The target is a DUF4406 domain-containing protein from Bacteroidales.

Target sequence: MRVYISGKITGLPFDEVENNFNAAQMRLEEEGFAVVNPLDNGMPPGGKWIEHMKADIKLLMECDTIYLLNNWKHSEGAIIERYLAISLGYDVIEQIK

Starting antibody Fv, numbered sequentially along each chain: VH: QVQLVQSGAEVKKPGSSVKVSCKASGGVFRLAAISWVRQAPGQGLEWMGWILVIYGITNYAQKFQGRVIITADESSNTAYMELNSLKSEDTAVYYCAKMLIFRDYYYGKFYGGAMYIWGQGTMVTVSS VL: DIVLTQTPLSLPVSLGDQASISCRSSQSLLSSYGSNYLHWYLQKPGQSPKLLIYKASNRASGVPDRFSGSGSGTDFTLKISRVEAEDLGVYFCSQSAQNGRITFGAGTKLELK

Predicted starting complex, target first:
């Protein structure tokens, strides 16, 4: 199973973003998942939000499962990603609060 | 689980080269960053370089610049480290490790990473 | 190059003791957005290193809560609240702050008295 991590990036201190996504990656990999982390989306410096979103959607399309961080409801990007994943029949896992 | 399995021990003569392999399983190899670290007997850890697999981008420690070549083959999920012009002081255990990648998402500044999955190590002995 | 100085180089303990290991950096490891790119590893005899703490204070997955990291800028500390036999080995600090280049401290050997 290949899992895309989805959650809030814009509007948080970036230290917190790194912690949230990388903690999820380590835990999911330990549970046996192949993990796609959008913080590593390959975008060059200075990319616009829309270009990051497009890159992230391409990464999502390589997965079959979406992992929703606790803060996903406060992220426009994560809401879009969740909608796409559900519409495409992905498995949905929510971070345990 | 993500695992890194390295090739077996090697005995080499001075002036020759060694190429150590690091096969990944259980992860997404094309998105991985793989670091190489060595440890001479009784000594500490010494970083050699890393590769960002998807772009083939490498960064080498200055000490090894010109002697080390780090590559990756996505089709086999395998990273390689080749060390040329071997000397007796290159006798060490060579580790590969998968990094958590730290970079500024919006501005692209790269901060390397923390090595959270390690291979078992490959002993390379350089002797005449 | 950023130099990391670990103290002490050898730390004899009894099981159940608190242990504290220092790592001092020749340059600040603090990013403009507040991350300290200082990491801690444990290497047990005959084994590969294992990540304990990343970014100064974050425990890696599966690391017991008796391990904690603290510090900022140039001065960092790893603490073990109650040393267990499985904690014995060599502890290394490492930095990744400067242009993706990585360096290690010399190591601190945690060993029984």
């Amino acid at each position: 199973m290949r899992v895309y991590i989805s959650g809030k990036i814009t509007g948080l201190p970036f230290d917190e973003v790194e912690n949230n996504f990388n903690a999820a990656q380590m835990r999911l990999e330990e549970e046996g998942f192949a993990v796609v982390n959008p913080l590593d989306n390959g975008m060059p410096p200075g990319g616009k939000w829309i270009e990051h979103m497009k890159a992230d959607i391409k990464l999502l399309m390589e997965c079959d499962t979406i992992y929703l961080l606790n803060n996903w409801k406060h992220s426009e990007g994560a809401i879009i990603e969740r909608y796409l994943a559900i519409s495409l029949g992905y498995d949905v896992i929510e971070q345990i609060k | 689980q993500v695992q890194l399995v390295q090739s077996g021990a090697e005995v080499k003569k001075p002036g020759s080269s060694v190429k150590v392999s690091c096969k990944a399983s259980g992860g997404v190899f094309r998105l991985a960053a793989i670091s190489w670290v060595r440890q001479a007997p009784g000594q500490g850890l010494e970083w050699m370089g890393w590769i960002l697999v998807i772009y083939g981008i490498t960064n080498y420690a200055q000490k090894f610049q010109g002697r080390v070549i780090i590559t990756a083959d996505e089709s086999s999920n395998t990273a390689y480290m080749e060390l040329n012009s071997l000397k007796s002081e290159d006798t060490a255990v060579y580790y590969c490790a998968k990094m958590l990648i730290f970079r500024d998402y919006y501005y692209g500044k790269f901060y390397g990473g923390a090595m959270y999955i390690w291979g078992q190590g490959t002993m390379v002995t350089v002797s005449s | 190059d950023i130099v990391l100085t670990q103290t002490p180089l050898s730390l004899p303990v009894s099981l159940g003791d608190q242990a504290s290991i220092s790592c001092r950096s020749s340059q600040s490891l603090l990013s403009s957005y507040g991350s300290n790119y200082l990491h801690w590893y444990l290497q047990k005899p005959g084994q590969s290193p294992k990540l304990l703490i990343y970014k100064a204070s974050n425990r890696a997955s599966g690391v017991p809560d008796r391990f904690s990291g603290s510090g900022s800028g140039t001065d960092f500390t790893l603490k073990i609240s109650r040393v267990e036999a499985e904690d014995l080995g060599v502890y290394f600090c490492s930095q990744s702050a400067q242009n993706g280049r990585i360096t290690f401290g010399a190591g601190t050997k945690l060993e029984l008295k």

All structures and effects described here come from computation and have not been checked by experiment.

The variant with lysine in place of heavy-chain Ile101, in CDR-H3, is predicted to leave the antibody about as able to bind the target. Isoleucine packs against target Asp40, and lysine keeps that contact while adding a salt bridge. The charge pair may only repay the cost of shedding water. The starting design remains the parent sequence.

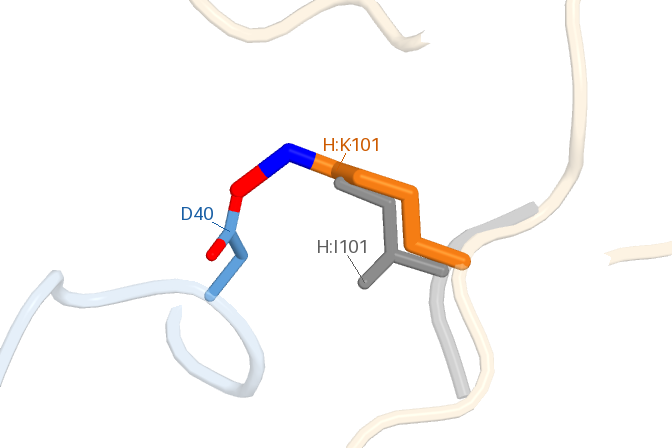
Lysine in place of heavy-chain Ile101 beside target Asp40, with the old side chain gray, the new one orange and the target's residues blue. Throughout, dashed lines are the polar contacts of just the one model drawn; a bond that most other predictions lack is treated as absent in the text.

Modelled in complex with the target, the variant with proline in place of heavy-chain Gly108 is seemingly no different as a binder. This CDR-H3 glycine only grazes target Pro45, whereas proline rests against it. Elsewhere, light-chain Ser35 loses its hydrogen bond to target Glu18, so gain and loss may cancel. Glycine stays.

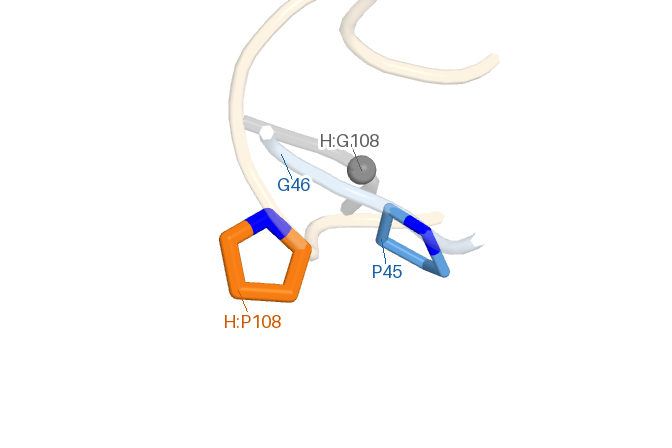
Proline in place of heavy-chain Gly108, with target Pro45 and Gly46.

With aspartate in place of light-chain Tyr54, a framework residue, the antibody is predicted to bind worse. The tyrosine lies against target Met26, which the short, charged aspartate hardly reaches. CDR-H3 contacts also shift: heavy-chain Phe102 gains packing, while heavy-chain Ile101 and Tyr105 lose theirs on target Asp40 and Phe14, respectively. The methionine probably favors an aromatic cover, and the change is dropped.

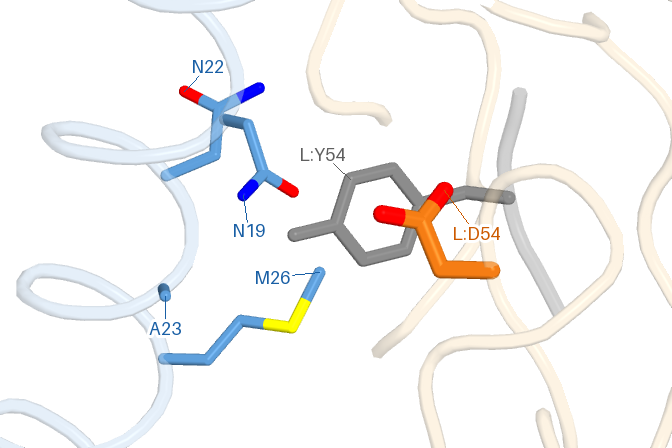
Aspartate in place of light-chain Tyr54, with target Asn19, Asn22, Ala23 and Met26.

For leucine in place of light-chain Lys55, in CDR-L2, the prediction is weaker binding. Lysine forms salt bridges with target Asp15 and Glu18, and hydrogen bonds to target Asn19 and the Asp15 backbone. Leucine keeps only the packing against Glu18, and nearby hydrogen bonds rearrange. This acidic stretch of helix appears to need a positive partner, so lysine stays.

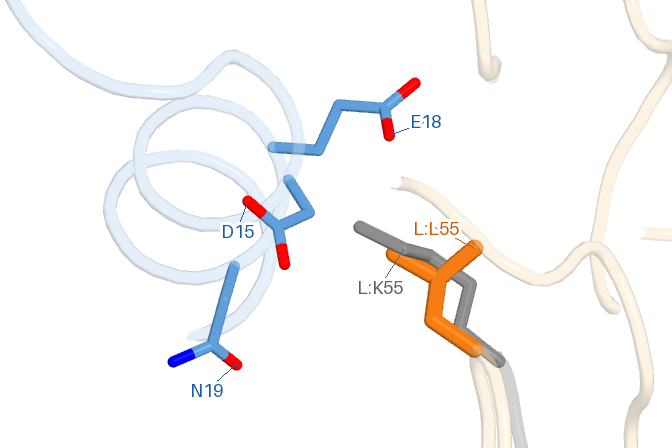
Leucine in place of light-chain Lys55, with target Asp15, Glu18 and Asn19.

When aspartate stands in place of light-chain Ser35, in CDR-L1, predicted binding goes down sharply. The serine hydrogen bonds to target Asp15 and Glu18, and no reliable complex emerges without it. A likely cause is that aspartate removes a donor and brings negative charge up to these carboxylates. The parent sequence is unchanged.

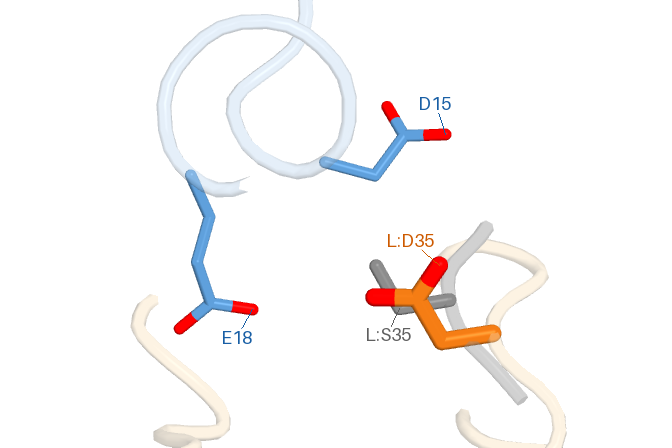
Aspartate in place of light-chain Ser35, with target Asp15 and Glu18.

Aspartate in place of heavy-chain Tyr116, in CDR-H3, greatly reduces predicted affinity. Tyrosine hydrogen bonds to target Gln25 and Glu29 and packs against target Met26 and Glu29. The variant's placement on the target is uncertain, but aspartate would presumably give up the ring's packing and repel Glu29. Tyrosine is retained.

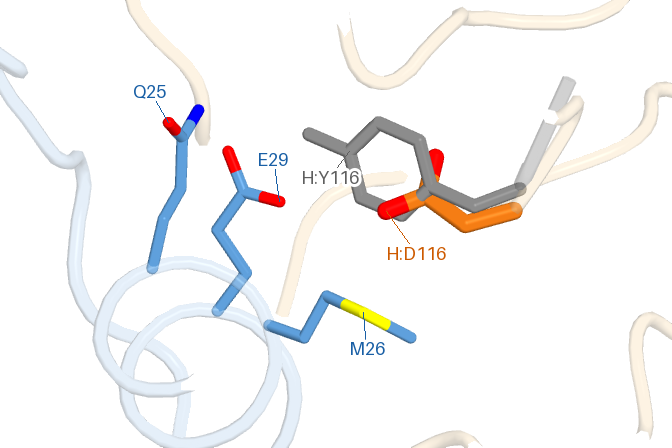
Aspartate in place of heavy-chain Tyr116, with target Gln25, Met26 and Glu29.

A variant with arginine in place of heavy-chain Tyr55, histidine in place of heavy-chain Tyr107 and arginine in place of light-chain Tyr54 is expected to be far less able to bind. In the parent sequence, the first tyrosine, in CDR-H2, packs on target Gly42 and hydrogen bonds to its backbone. The second brushes target Pro45 and Gly46, and the third covers target Met26. With no dependable structure, the loss cannot be assigned to any one change, and none is kept.

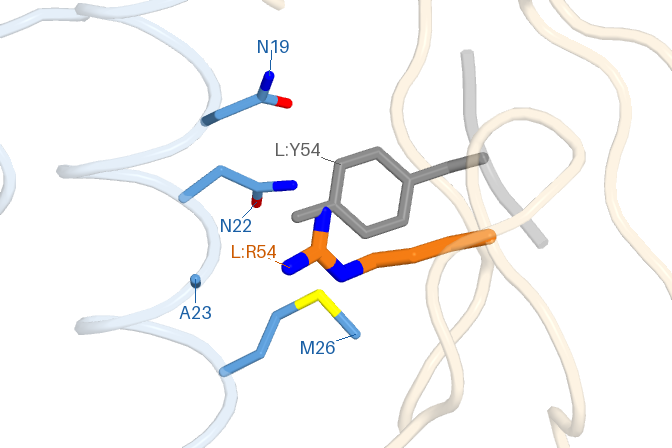
Arginine in place of light-chain Tyr54, with target Asn19, Asn22, Ala23 and Met26.

The variant with aspartate in place of light-chain Tyr33, in CDR-L1, is seemingly a much weaker binder when modelled. Tyrosine packs against target Phe14 and hydrogen bonds to target Glu18. The variant has no clear binding position, perhaps because it adds another negative charge near target Asp15 and Glu18. It is set aside.

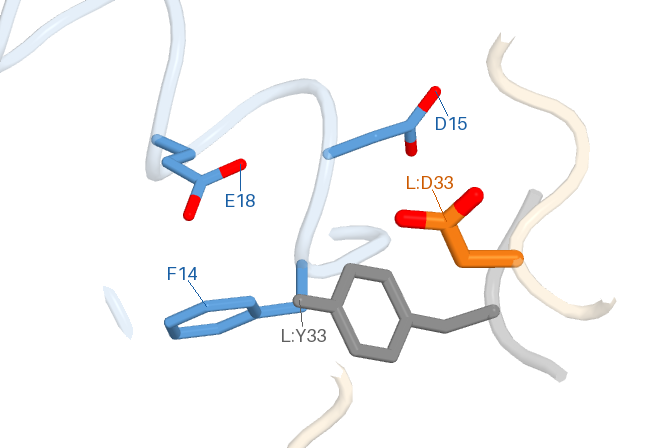
Aspartate in place of light-chain Tyr33, with target Phe14, Asp15 and Glu18.

With isoleucine in place of heavy-chain Val28, histidine in place of heavy-chain Leu31 and asparagine in place of light-chain Tyr33, the antibody is predicted to bind better. In CDR-H1, isoleucine packs on target Arg2 and Ala34 as valine does, while histidine trades leucine's packing on target Val36 for a hydrogen bond to target Glu62. Asparagine still touches target Phe14 but lacks tyrosine's bond to target Glu18, and heavy-chain Tyr105 loses its bond to target Asn41.

No single change can be credited. Still, asparagine is tolerated here and is close to aspartate in size, which suggests that charge is the difficulty at light-chain position 33. This variant becomes the parent sequence.

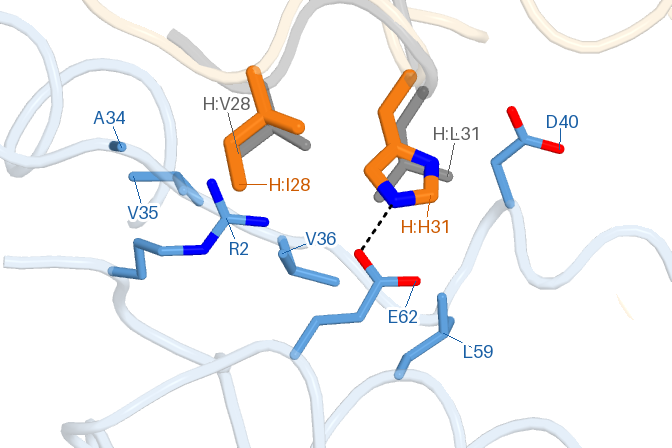
Isoleucine in place of heavy-chain Val28 and histidine in place of heavy-chain Leu31, with target Arg2, Ala34, Val36 and Glu62.

For tyrosine in place of heavy-chain Phe102, serine in place of light-chain Gly34 and isoleucine in place of light-chain Ser35, the predicted result is far worse binding. Phe102 packs on target Glu18, Gly34 skims target Asp15, and Ser35 hydrogen bonds to both. The variant yields no trustworthy complex. Isoleucine, like aspartate, lacks serine's donor hydroxyl, though the other changes may contribute. All are discarded.

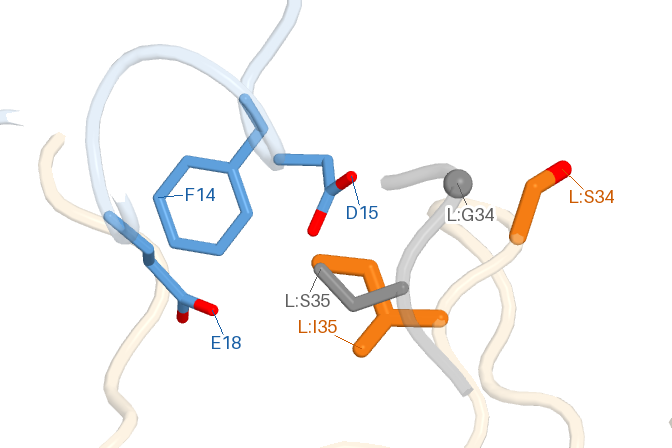
Isoleucine in place of light-chain Ser35 and serine in place of light-chain Gly34, with target Phe14, Asp15 and Glu18.

Given tyrosine in place of light-chain Lys55, computed binding falls steeply. Tyrosine packs on target Glu18 and hydrogen bonds to target Asn22, but the salt bridges to target Asp15 and Glu18 disappear. Heavy-chain Tyr105 also loses contact with target Phe14, Leu39 and Asp56. As with leucine, the missing charge probably matters, and the ring may additionally displace the antibody. Lysine is retained.

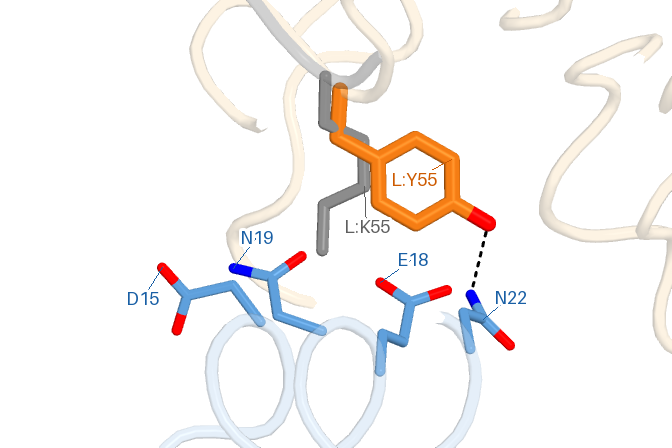
Tyrosine in place of light-chain Lys55, with target Asp15, Glu18, Asn19 and Asn22.

Alanine in place of heavy-chain Arg103, leucine in place of heavy-chain Tyr106 and alanine in place of heavy-chain Tyr116 together greatly reduce expected affinity. In the parent sequence, Arg103 forms a salt bridge with target Asp40, Tyr106 hydrogen bonds to target Thr10 and packs on target His52, and Tyr116 engages target Gln25, Met26 and Glu29. The variant cannot be placed with confidence. Removing so many polar groups from CDR-H3 may explain this, but the individual effects are unresolved. None is carried forward.

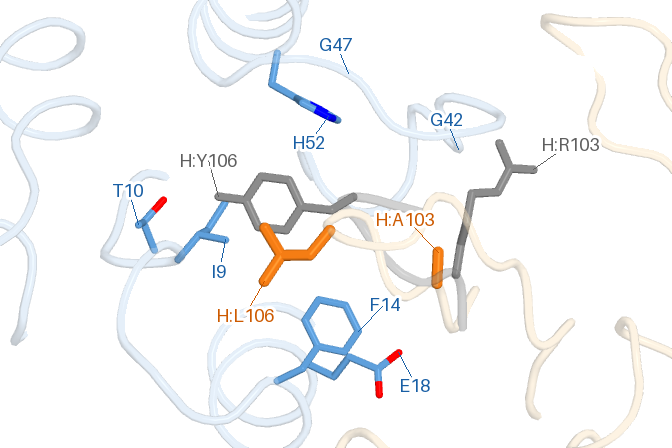
Leucine in place of heavy-chain Tyr106 and alanine in place of heavy-chain Arg103, with target Ile9, Thr10, Phe14, Glu18 and His52.

Isoleucine in place of heavy-chain Tyr107 is predicted to leave the antibody roughly as able to bind. Either side chain only just reaches target Pro45, so this CDR-H3 position probably contributes little. The parent sequence keeps tyrosine.

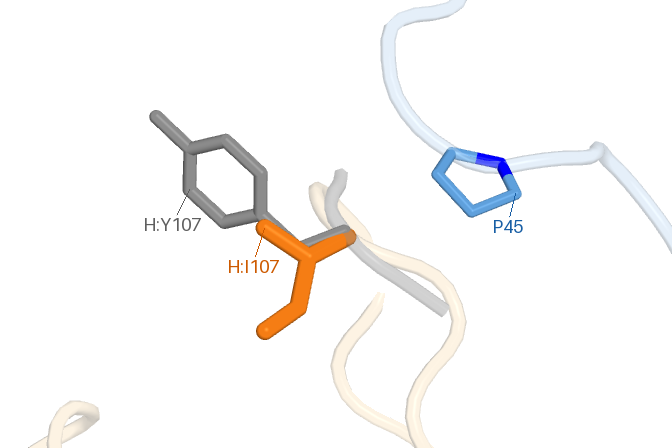
Isoleucine in place of heavy-chain Tyr107, with target Pro45.

The modelled variant with threonine in place of heavy-chain Ile57, in CDR-H2, is seemingly a stronger binder. Neither residue makes lasting contact with the target, so contacts do not explain the gain. Threonine joins the parent sequence.

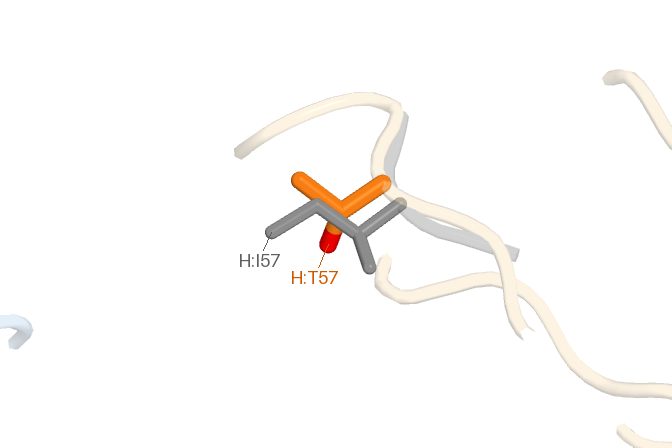
Threonine in place of heavy-chain Ile57, with no target residue near enough to be drawn.

With arginine in place of heavy-chain Ile54, also in CDR-H2, the antibody is expected to bind better. Isoleucine has no stable target contact, whereas the longer arginine hydrogen bonds to the backbone of target Asp40. Neighboring heavy-chain Tyr55 now bonds to Asp40 too and packs on target Gly42. Arginine may therefore secure CDR-H2 against this target loop, and the change is carried forward.

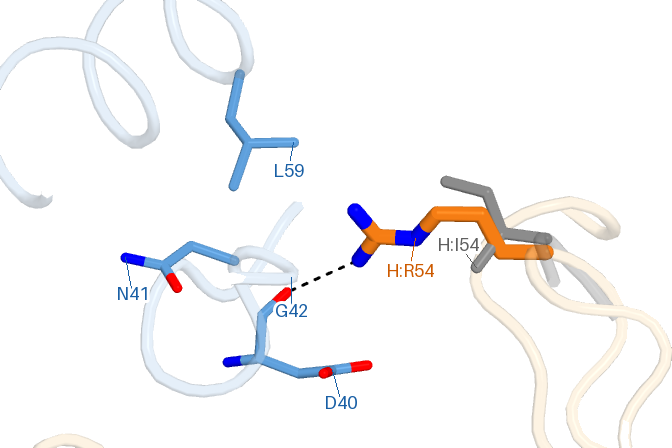
Arginine in place of heavy-chain Ile54, with target Asp40, Asn41, Gly42 and Leu59.

For serine in place of heavy-chain Arg54, phenylalanine in place of heavy-chain Leu100 and leucine in place of light-chain Tyr37, the prediction is much worse binding. Serine does not reach target Asp40, and heavy-chain Tyr55 loses its hold on target Asp40 and Gly42. Leucine gives up Tyr37's hydrogen bond and packing with target Glu18. Phenylalanine extends Leu100's packing on target Asn22 and Met26 to target Gln25, and the heavy-chain Arg103 backbone gains a bond to Glu18. The losses presumably outweigh these gains, although no change is isolated. The parent sequence stands.

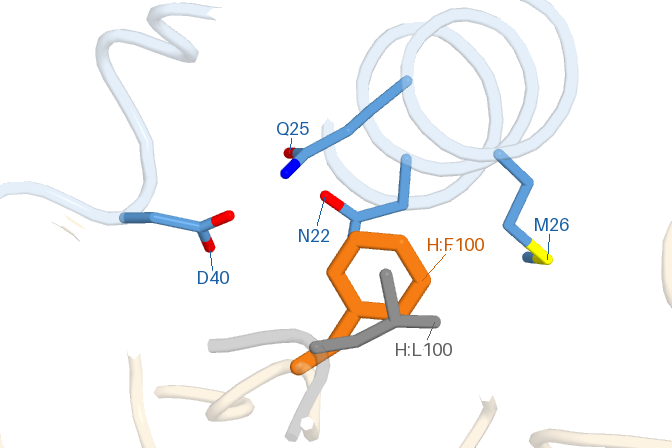
Phenylalanine in place of heavy-chain Leu100, with target Asn22, Gln25, Met26 and Asp40.

The best design overall carries heavy-chain Ile28, His31, Arg54 and Thr57 and light-chain Asn33. It has a confidently modelled interface and is predicted to bind far better than the starting antibody.

Final sequence: VH: QVQLVQSGAEVKKPGSSVKVSCKASGGIFRHAAISWVRQAPGQGLEWMGWILVRYGTTNYAQKFQGRVIITADESSNTAYMELNSLKSEDTAVYYCAKMLIFRDYYYGKFYGGAMYIWGQGTMVTVSS VL: DIVLTQTPLSLPVSLGDQASISCRSSQSLLSSNGSNYLHWYLQKPGQSPKLLIYKASNRASGVPDRFSGSGSGTDFTLKISRVEAEDLGVYFCSQSAQNGRITFGAGTKLELK

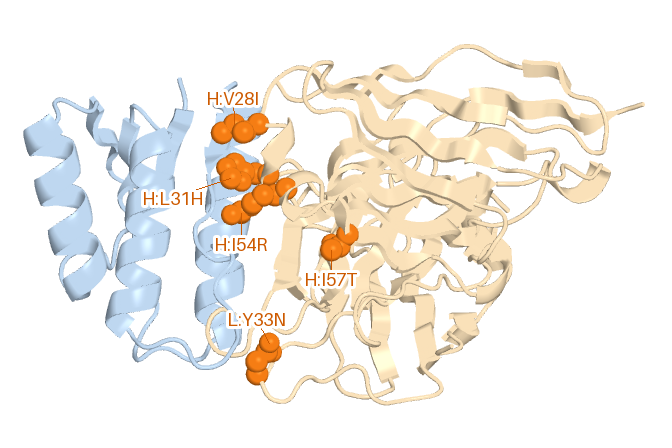
The whole final complex, with the target pale blue, the antibody pale orange and side chains that differ from the start as orange spheres.

The predictions favor positive charge and hydrogen-bond donors facing target Asp15 and Glu18, supplied by light-chain Lys55, Ser35 and Tyr37. Further along that helix, they favor aromatic side chains around target Met26, namely light-chain Tyr54 and heavy-chain Tyr116, the latter also bonding to target Gln25 and Glu29. At the target's Asp40 loop, they favor the long donor heavy-chain Arg54 beside Tyr55.

Heavy-chain Tyr105 and Tyr106 provide aromatic packing and hydrogen bonds around target Ile9, Thr10, Phe14 and Asp56, and heavy-chain Arg30 and His31 meet target Glu62, though none of these is tested alone. Heavy-chain positions 101, 107 and 108 appear tolerant of the changes tried. The predictions argue against aspartate facing the acidic helix, against neutral replacements for light-chain Lys55, and against giving up the rings that cover Met26.